The target is a DUF3139 domain-containing protein from Eubacteriales, possibly just one domain of it: MKGDAVKKYWKRIMVGVTFLVIAWTALKPEYRVVFQLRSSGRDYTETMVCVVVKHVWLKKQLDKTADEVVREHRRINYDTPTNEITLIFYRSMKDFDNGIGWKQYTYRADGNEVELIAEDSWP

The starting design is a 69-residue minibinder: MRKYELLEALISLLSREDPELAAALRKSGKIKQVDLEREDDGYILYVGGKKFIFSREEFESASVRPVDE

Predicted starting complex, target first:
């Protein structure tokens, strides 16, 4: 009786763990920076960063991804400051090749911390 | 001008001067970074280890679609 009950619940536990692992994997966002354009004027420098994402479906995931990309970009490029960083997100490399963007985030980057100042979606 | 409109304008300008480089710029993985210097009377584009100079008029024409030619 005790051995049968443990065996029964063990199968349910394994199914639940498998589902959680699959869900965790499916919700884990990934990104790749594929292109950037730096535009410099006398008093103002703007940087556009094109990013392809994978496993990003919810806005909350994309918002978190955007913050991560900006922080990493500033860390890597600390010696080439910019006043503004614009992230353009693409759902796939094919969309990037075809110019089909998904969302755009604009950050002010001339202070100690970056500040999200605009969001826009492609029509 | 929005940032994605700027990229398309630059590709259009470059396609007149160096069509292969413009095609490479549109393709991911070929050219990963472009630098643009904005001047009072023009623009300087740095791409693929090359330098291209465009007048303000040329840039404005490429930014307003469609451009004849």
């Amino acid at each position: 009786m005790k051995g049968d009950a443990v065996k029964k619940y063990w199968k349910r536990i394994m199914v639940g763990v498998t589902f959680l692992v699959i869900a965790w994997t499916a919700l884990k966002p990934e990104y790749r920076v594929v292109f950037q354009l730096r535009s410099s004027g006398r008093d103002y420098t703007e940087t556009m960063v094109c990013v392809v994402v994978k496993h990003v479906w919810l806005k909350k995931q994309l918002d978190k991804t955007a913050d991560e990309v900006v922080r990493e970009h500033r860390r890597i490029n600390y010696d080439t400051p910019t006043n503004e960083i614009t992230l353009i997100f693409y759902r796939s490399m094919k969309d990037f090749d075809n110019g089909i963007g998904w969302k755009q985030y604009t950050y002010r980057a001339d202070g100690n911390e970056v500040e999200l100042i605009a969001e826009d979606s492609w029509p | 001008m929005r940032k994605y409109e700027l990229l398309e304008a630059l590709i259009s300008l470059l396609s007149r001067e160096d069509p292969e480089l413009a095609a490479a710029l549109r393709k991911s993985g070929k050219i990963k970074q472009v630098d643009l210097e904005r001047e009072d009377d023009g623009y300087i584009l740095y791409v693929g280890g090359k330098k291209f100079i465009f007048s303000r008029e040329e840039f404005e024409s490429a930014s307003v679609r469609p451009v004849d030619e």

The site centres on the target strand from Val33 to Ser40, with Glu46, Met48, Met93 and Asp97 nearby. The binder lays its first strand alongside and rests its helices against the target's Phe35 and Leu37. All structures and outcomes here are computed, and none has been measured. Each mutant is compared with its parent, the best design so far, and mutations always refer to the binder.

Problem: Is Val34→His + Arg38→Thr predicted to bind more strongly or more weakly than the parent?

Solution: Far more weakly, with no reliable bound structure. In the parent, both residues pair with the target's backbone. Val34 also covers the target's Phe35 and Leu37, while binder Arg38 forms a salt bridge with its Glu46. Either loss could be responsible.

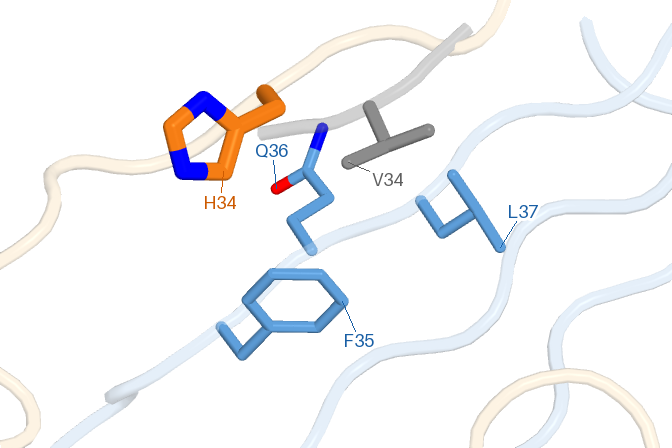
Val34→His near the target's Phe35, Gln36 and Leu37, with the old side chain gray, the new one orange and target residues blue. Each close-up shows one of several predicted models, with close polar atoms joined by dashes; some don't hold up in repeat predictions, and the text doesn't count them.

Problem: Does Ser28→Gly + Lys30→Glu gain or lose predicted affinity?

Solution: Neither, so the parent stays. Glycine gives up this loop's contacts with the target's Met93 and Phe96 but keeps a backbone hydrogen bond to its Asp97. Position 30 makes no lasting contact with either charge.

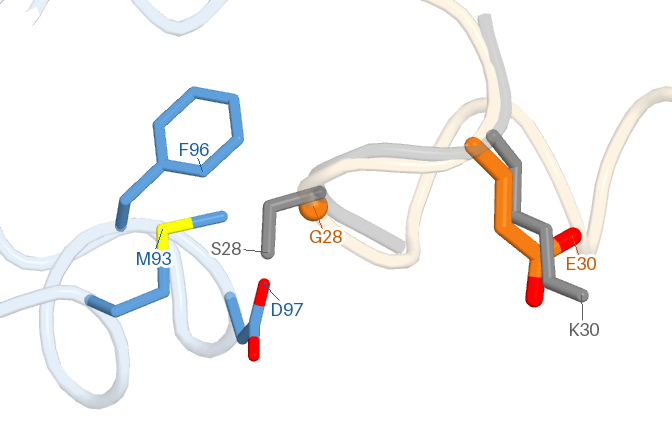
Ser28→Gly + Lys30→Glu, with the target's Met93, Phe96 and Asp97.

Problem: Where does Lys3→Leu + Leu6→Glu stand in predicted binding?

Solution: Ahead, and it becomes the parent. In the first helix, position 3 trades salt bridges with the target's Glu46 and Glu84 for nonpolar contact with its Leu37, which position 6 now releases. Binder Met1 and Tyr4 also reach the target's Met48. The helix may sit better on this greasy patch, though neither mutation can take sole credit.

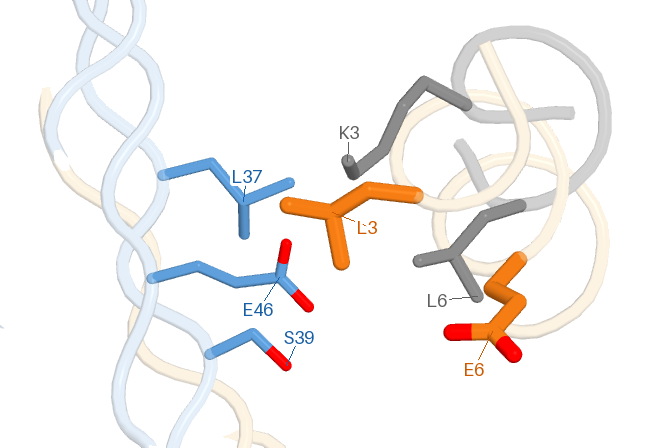
Lys3→Leu + Leu6→Glu by the target's Leu37, Ser39 and Glu46, with the old binder laid onto the new pose.

Problem: Is Leu10→Ile expected to be a stronger or weaker binder?

Solution: Much stronger, and it is carried forward. In this parent, Leu10 has no steady hold on the target, whereas isoleucine grazes its Leu37. Binder Leu3 gains the target's Met48 as Met1 loses it. The branched side chain may reseat the helix, but such small shifts hardly explain so large a gain.

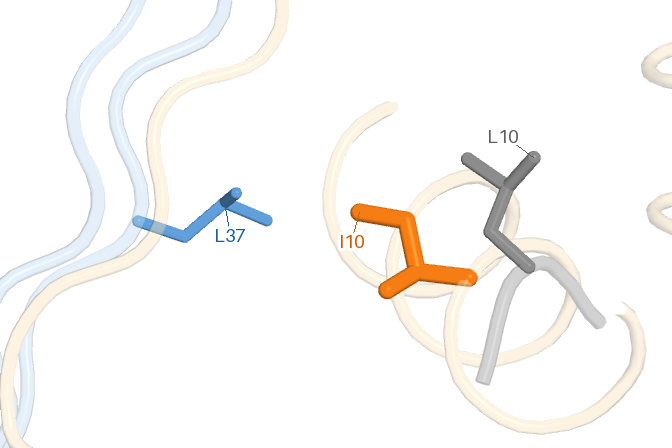
Leu10→Ile beside the target's Leu37.

Problem: Does predicted affinity rise or fall with Glu37→Ile?

Solution: It stays about level, and the parent is kept. Both side chains on this binder strand only brush the target's Ser40, so the swap probably offers the interface little.

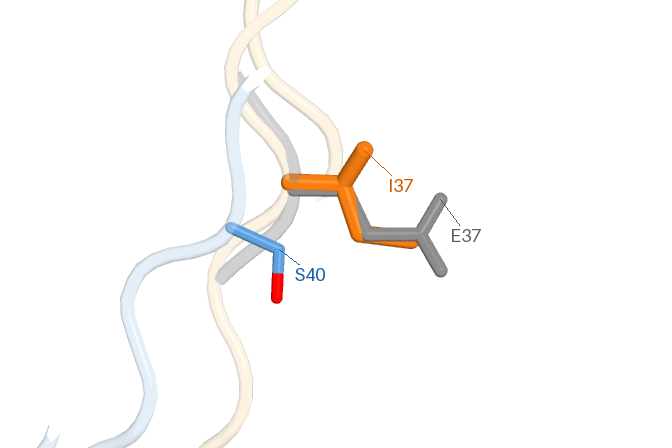
Glu37→Ile beside the target's Ser40.

Problem: How does Ile31→Val + Arg38→Gln place against the parent in modelled binding?

Solution: Far behind. Loop position 31 skims the target's Phe35 either way. Gln38 keeps the backbone pairing with the target's Ser40 but loses arginine's hydrogen bonds to its Ser39 and Tyr44. That is the more visible damage, though valine may contribute.

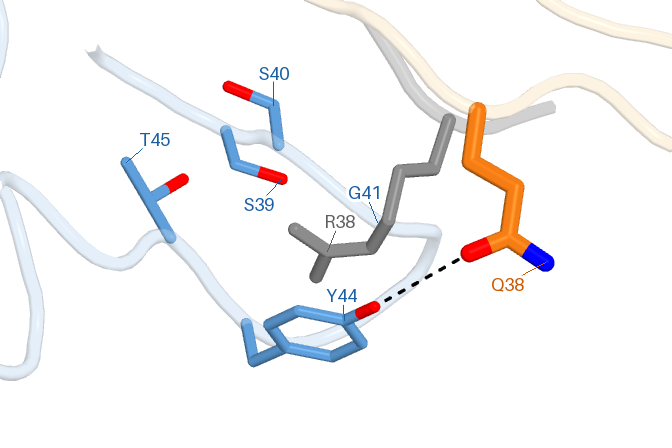
Arg38→Gln, with the target's Ser39, Ser40, Gly41, Tyr44 and Thr45.

Problem: Is Met1→Ser + Gln33→Asn a stronger or weaker binder in the predictions?

Solution: Stronger, making it the new parent. The binder's first residue lets go of the target's Thr86, and the shorter amide at strand position 33 loses its hydrogen bond to the target's Gln36. These losses do not explain the gain, but they suggest both contacts are dispensable.

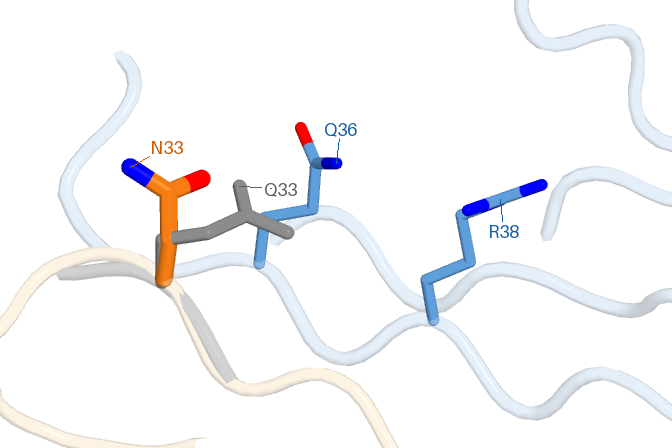
Gln33→Asn near the target's Gln36 and Arg38.

Problem: Is Leu36→Phe expected to gain or lose affinity?

Solution: It loses a great deal. The strand's backbone bonds to the target's Arg38 and Ser40 survive, yet binder Leu3 and Ile10 both come away from the target's Leu37. Leucine may be the right shape to hold the binder's helix and strand together in a way the ring cannot.

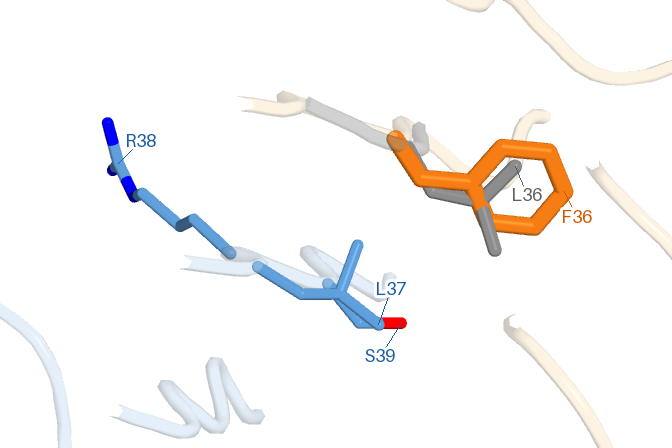
Leu36→Phe, with the target's Leu37, Arg38 and Ser39.

Problem: Where do the predictions put Leu36→His relative to the parent?

Solution: Far behind, with no trustworthy docking arrangement. Leu36 holds the target through its backbone, which histidine could also supply. The trouble therefore probably lies in how a polar ring fits the space leucine fills.

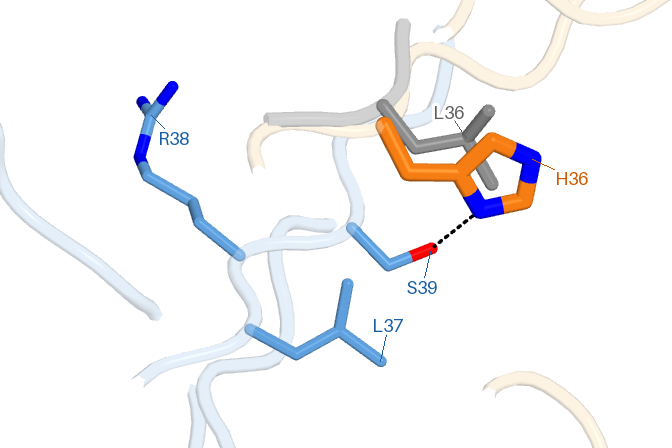
Leu36→His, with the target's Leu37, Arg38 and Ser39.

Problem: Is Leu7→Val + Arg38→Lys predicted to bind more or less tightly?

Solution: Less tightly. On the first helix, the shorter valine only grazes the target's Phe35, where leucine sits firmly. Lysine retains the charge and the contacts with the target's Ser40 and Gly41, but not the hydrogen bonds to its Ser39 and Tyr44. Both conservative swaps give something up.

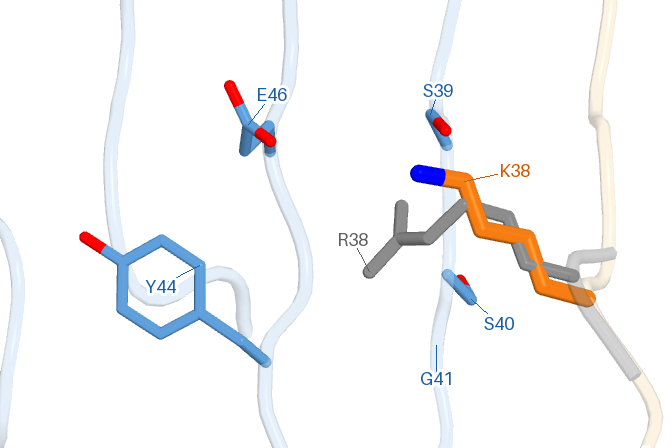
Arg38→Lys, with the target's Ser39, Ser40, Gly41, Tyr44 and Glu46.

Problem: Does Asp35→Leu gain or lose computed affinity?

Solution: Neither, and it is not adopted. Leucine on the binder's strand leans against the target's Arg38, which aspartate only just reaches. The added contact may merely offset the loss of a complementary charge.

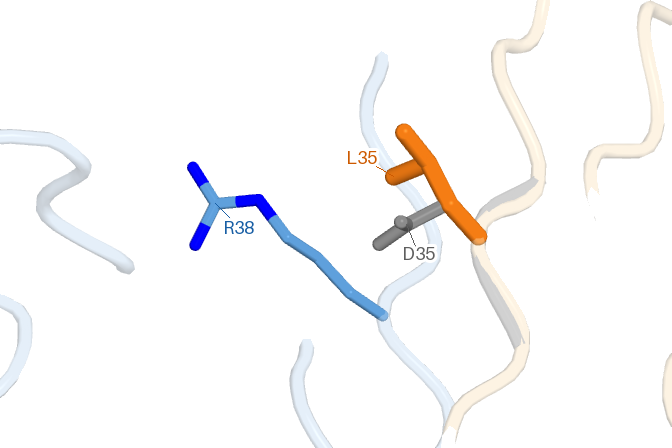
Asp35→Leu beside the target's Arg38.

Problem: Where does Leu36→Asp + Arg38→Asn rank in predicted binding?

Solution: Far below the parent, and the complex cannot be modelled with confidence. Both positions normally pair with the target's Ser40. Aspartate puts a charge in leucine's place, and asparagine lacks arginine's reach, so either could unsettle the strand.

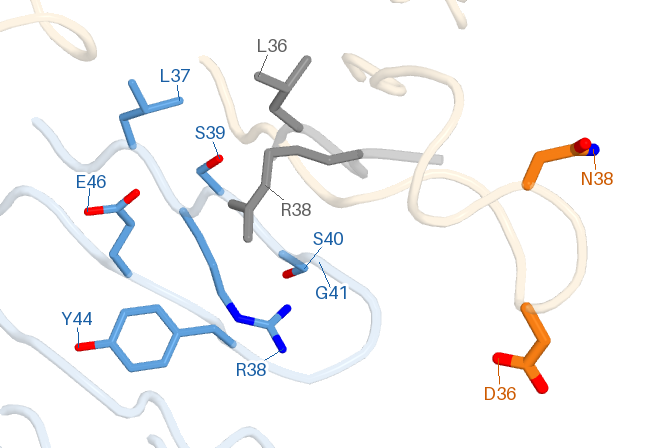
Leu36→Asp + Arg38→Asn laid onto the earlier design's pose, with the target's Leu37 through Gly41, Tyr44 and Glu46.

Problem: Is Leu3→Lys + Glu37→Arg modelled as a stronger or weaker binder?

Solution: Much weaker. Lys3 regains its salt bridge with the target's Glu46 but leaves the target's Leu37. Position 37 of the binder remains marginal, while its neighbour Arg38 loses hydrogen bonding to the target's Ser39. This fits a preference for leucine at position 3, although the charge reversal could also hurt.

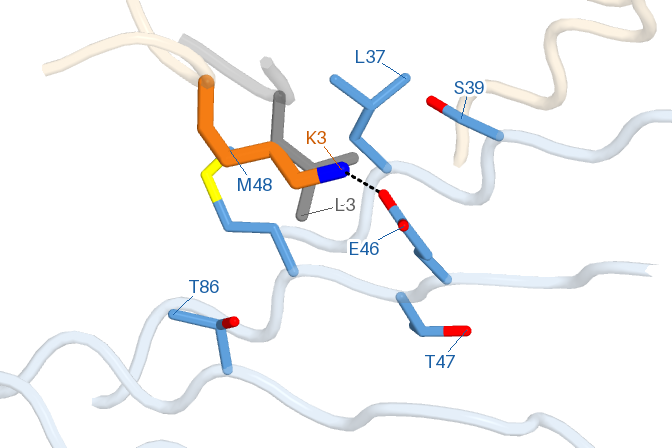
Leu3→Lys, with the target's Leu37, Ser39, Glu46, Thr47, Met48 and Thr86.

Problem: Does Glu6→Asp + Val34→Gly raise or lower predicted affinity?

Solution: It lowers it sharply. In this parent, Glu6 hydrogen-bonds to the target's Ser39, a link the shorter aspartate drops. Gly34 keeps the backbone pairing but has no side chain to cover the target's Phe35 and Leu37. Glycine's flexibility may loosen the strand too.

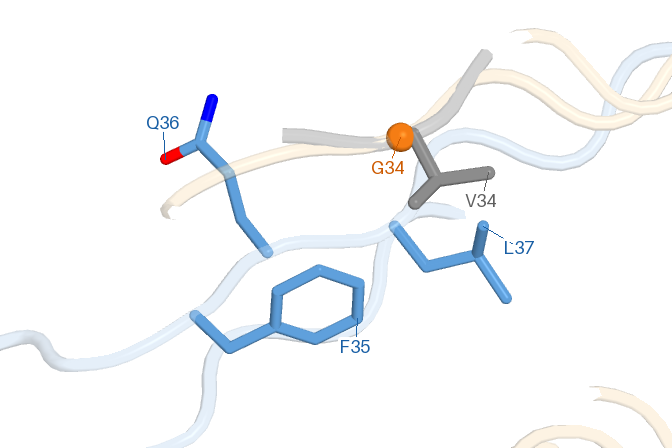
Val34→Gly, with the target's Phe35, Gln36 and Leu37.

Problem: How does Leu36→Pro compare with the parent in expected binding?

Solution: It trails badly, and no dependable binding mode emerges. Proline lacks a backbone NH and distorts strands, so it probably breaks the pairing with the target's Arg38 and Ser40, besides giving up leucine's shape.

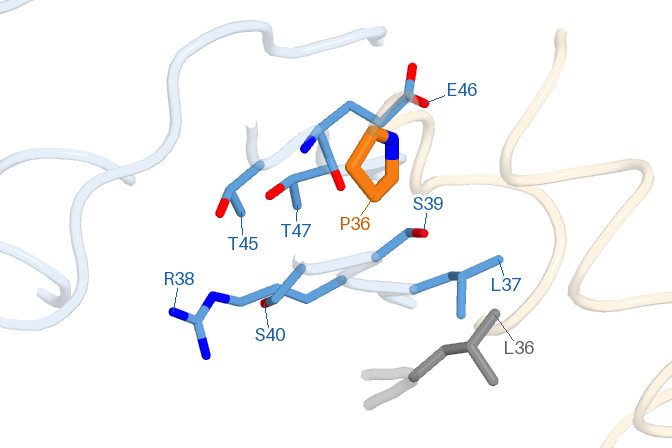
Leu36→Pro laid onto the earlier design's pose, with the target's Leu37 through Ser40 and Thr45 through Thr47.

Problem: Is Arg38→Gln alone predicted to strengthen or weaken binding?

Solution: It weakens it. Glutamine keeps the backbone pairing with the target's Ser40 and hydrogen-bonds to its Tyr44, but loses the bonds to Ser39 and the snug fit against Ser40 and Gly41. This isolated change suggests that arginine's long, donor-rich side chain matters in its own right.

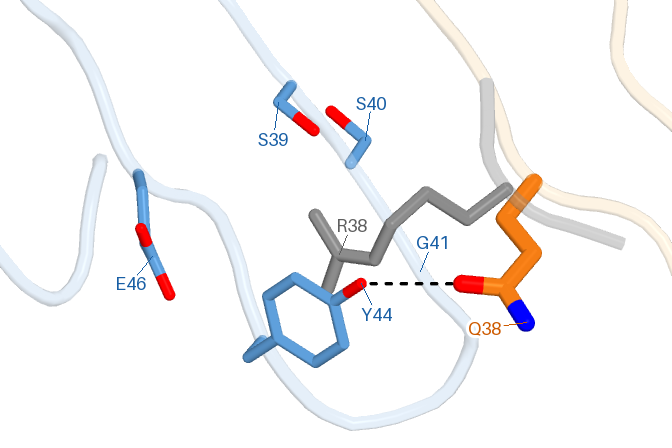
Arg38→Gln, with the target's Ser39, Ser40, Gly41, Tyr44 and Glu46.

Problem: Does Glu6→Arg + Leu25→Phe gain or lose affinity in the model?

Solution: It loses affinity. Arg6 still bonds to the target's Ser39 and adds a salt bridge with its Glu46, while Phe25 in the second helix stays on the target's Phe35. However, binder Leu3 and Tyr4 slip off the target's Leu37 and Met48, respectively. Either larger side chain may displace the first helix.

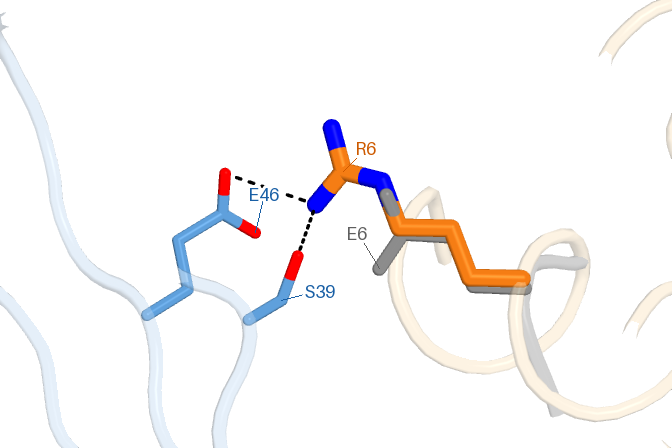
Glu6→Arg, with the target's Ser39 and Glu46.

Problem: Where does Glu6→Asn + Leu36→Gln stand in computed binding?

Solution: Far behind the parent. Asn6 loses the hydrogen bond to the target's Ser39, and Gln36 picks one up while preserving the strand pairing. Yet binder Leu3 again leaves the target's Leu37. A new polar bond apparently cannot make up for what the two mutations disturb.

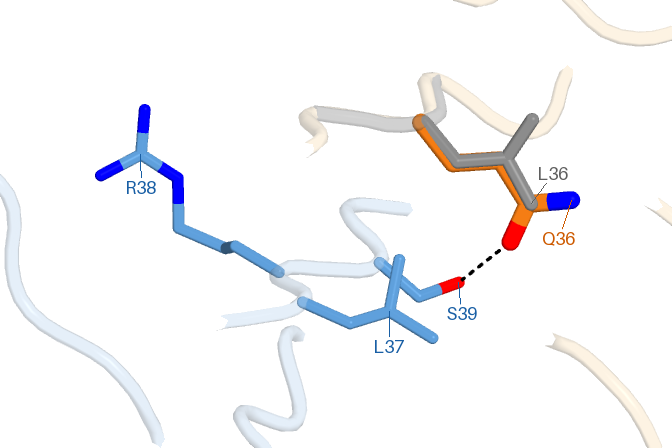
Leu36→Gln, with the target's Leu37, Arg38 and Ser39.

The best design overall carries Met1→Ser + Lys3→Leu + Leu6→Glu + Leu10→Ile + Gln33→Asn. It has a confidently modelled interface and is predicted to bind far better than the start.

Its sequence is: SRLYEELEAIISLLSREDPELAAALRKSGKIKNVDLEREDDGYILYVGGKKFIFSREEFESASVRPVDE

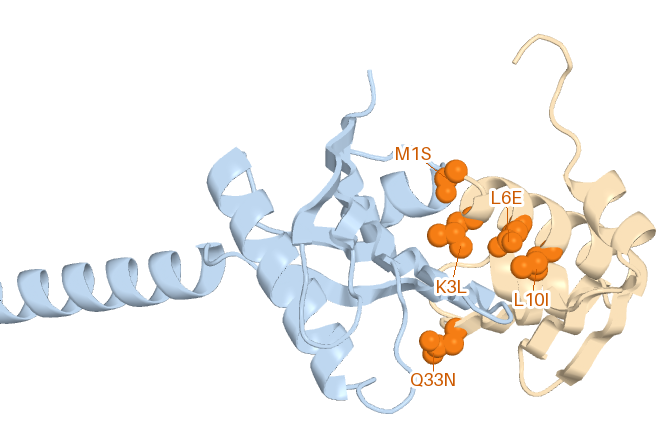
The final complex, with the target pale blue, the binder pale orange and the side chains that differ from the start as orange spheres.

The predictions favor a binder that pairs its backbone with the target's Gln36, Arg38 and Ser40, using positions 32, 34, 36 and 38. They also favor nonpolar cover for the target's Phe35, Leu37 and Met48, supplied by binder Leu3, Tyr4, Leu7, Ile10, Leu25 and Val34. Isoleucine at position 10 is the clearest single gain.

At the polar edge, they favor binder Arg38 reaching the target's Ser39 and Tyr44. Binder Glu6 also bonds to Ser39, though it is never changed alone. Binder positions 28, 30, 35 and 37 look more tolerant.

The main thing to avoid is replacing binder Leu36, since aromatic, polar, charged and proline substitutions all appear in far weaker predicted binders. The predictions also argue against shrinking binder Leu7, Val34 or Arg38, and against a salt bridge to the target's Glu46 that comes at the cost of covering its Leu37.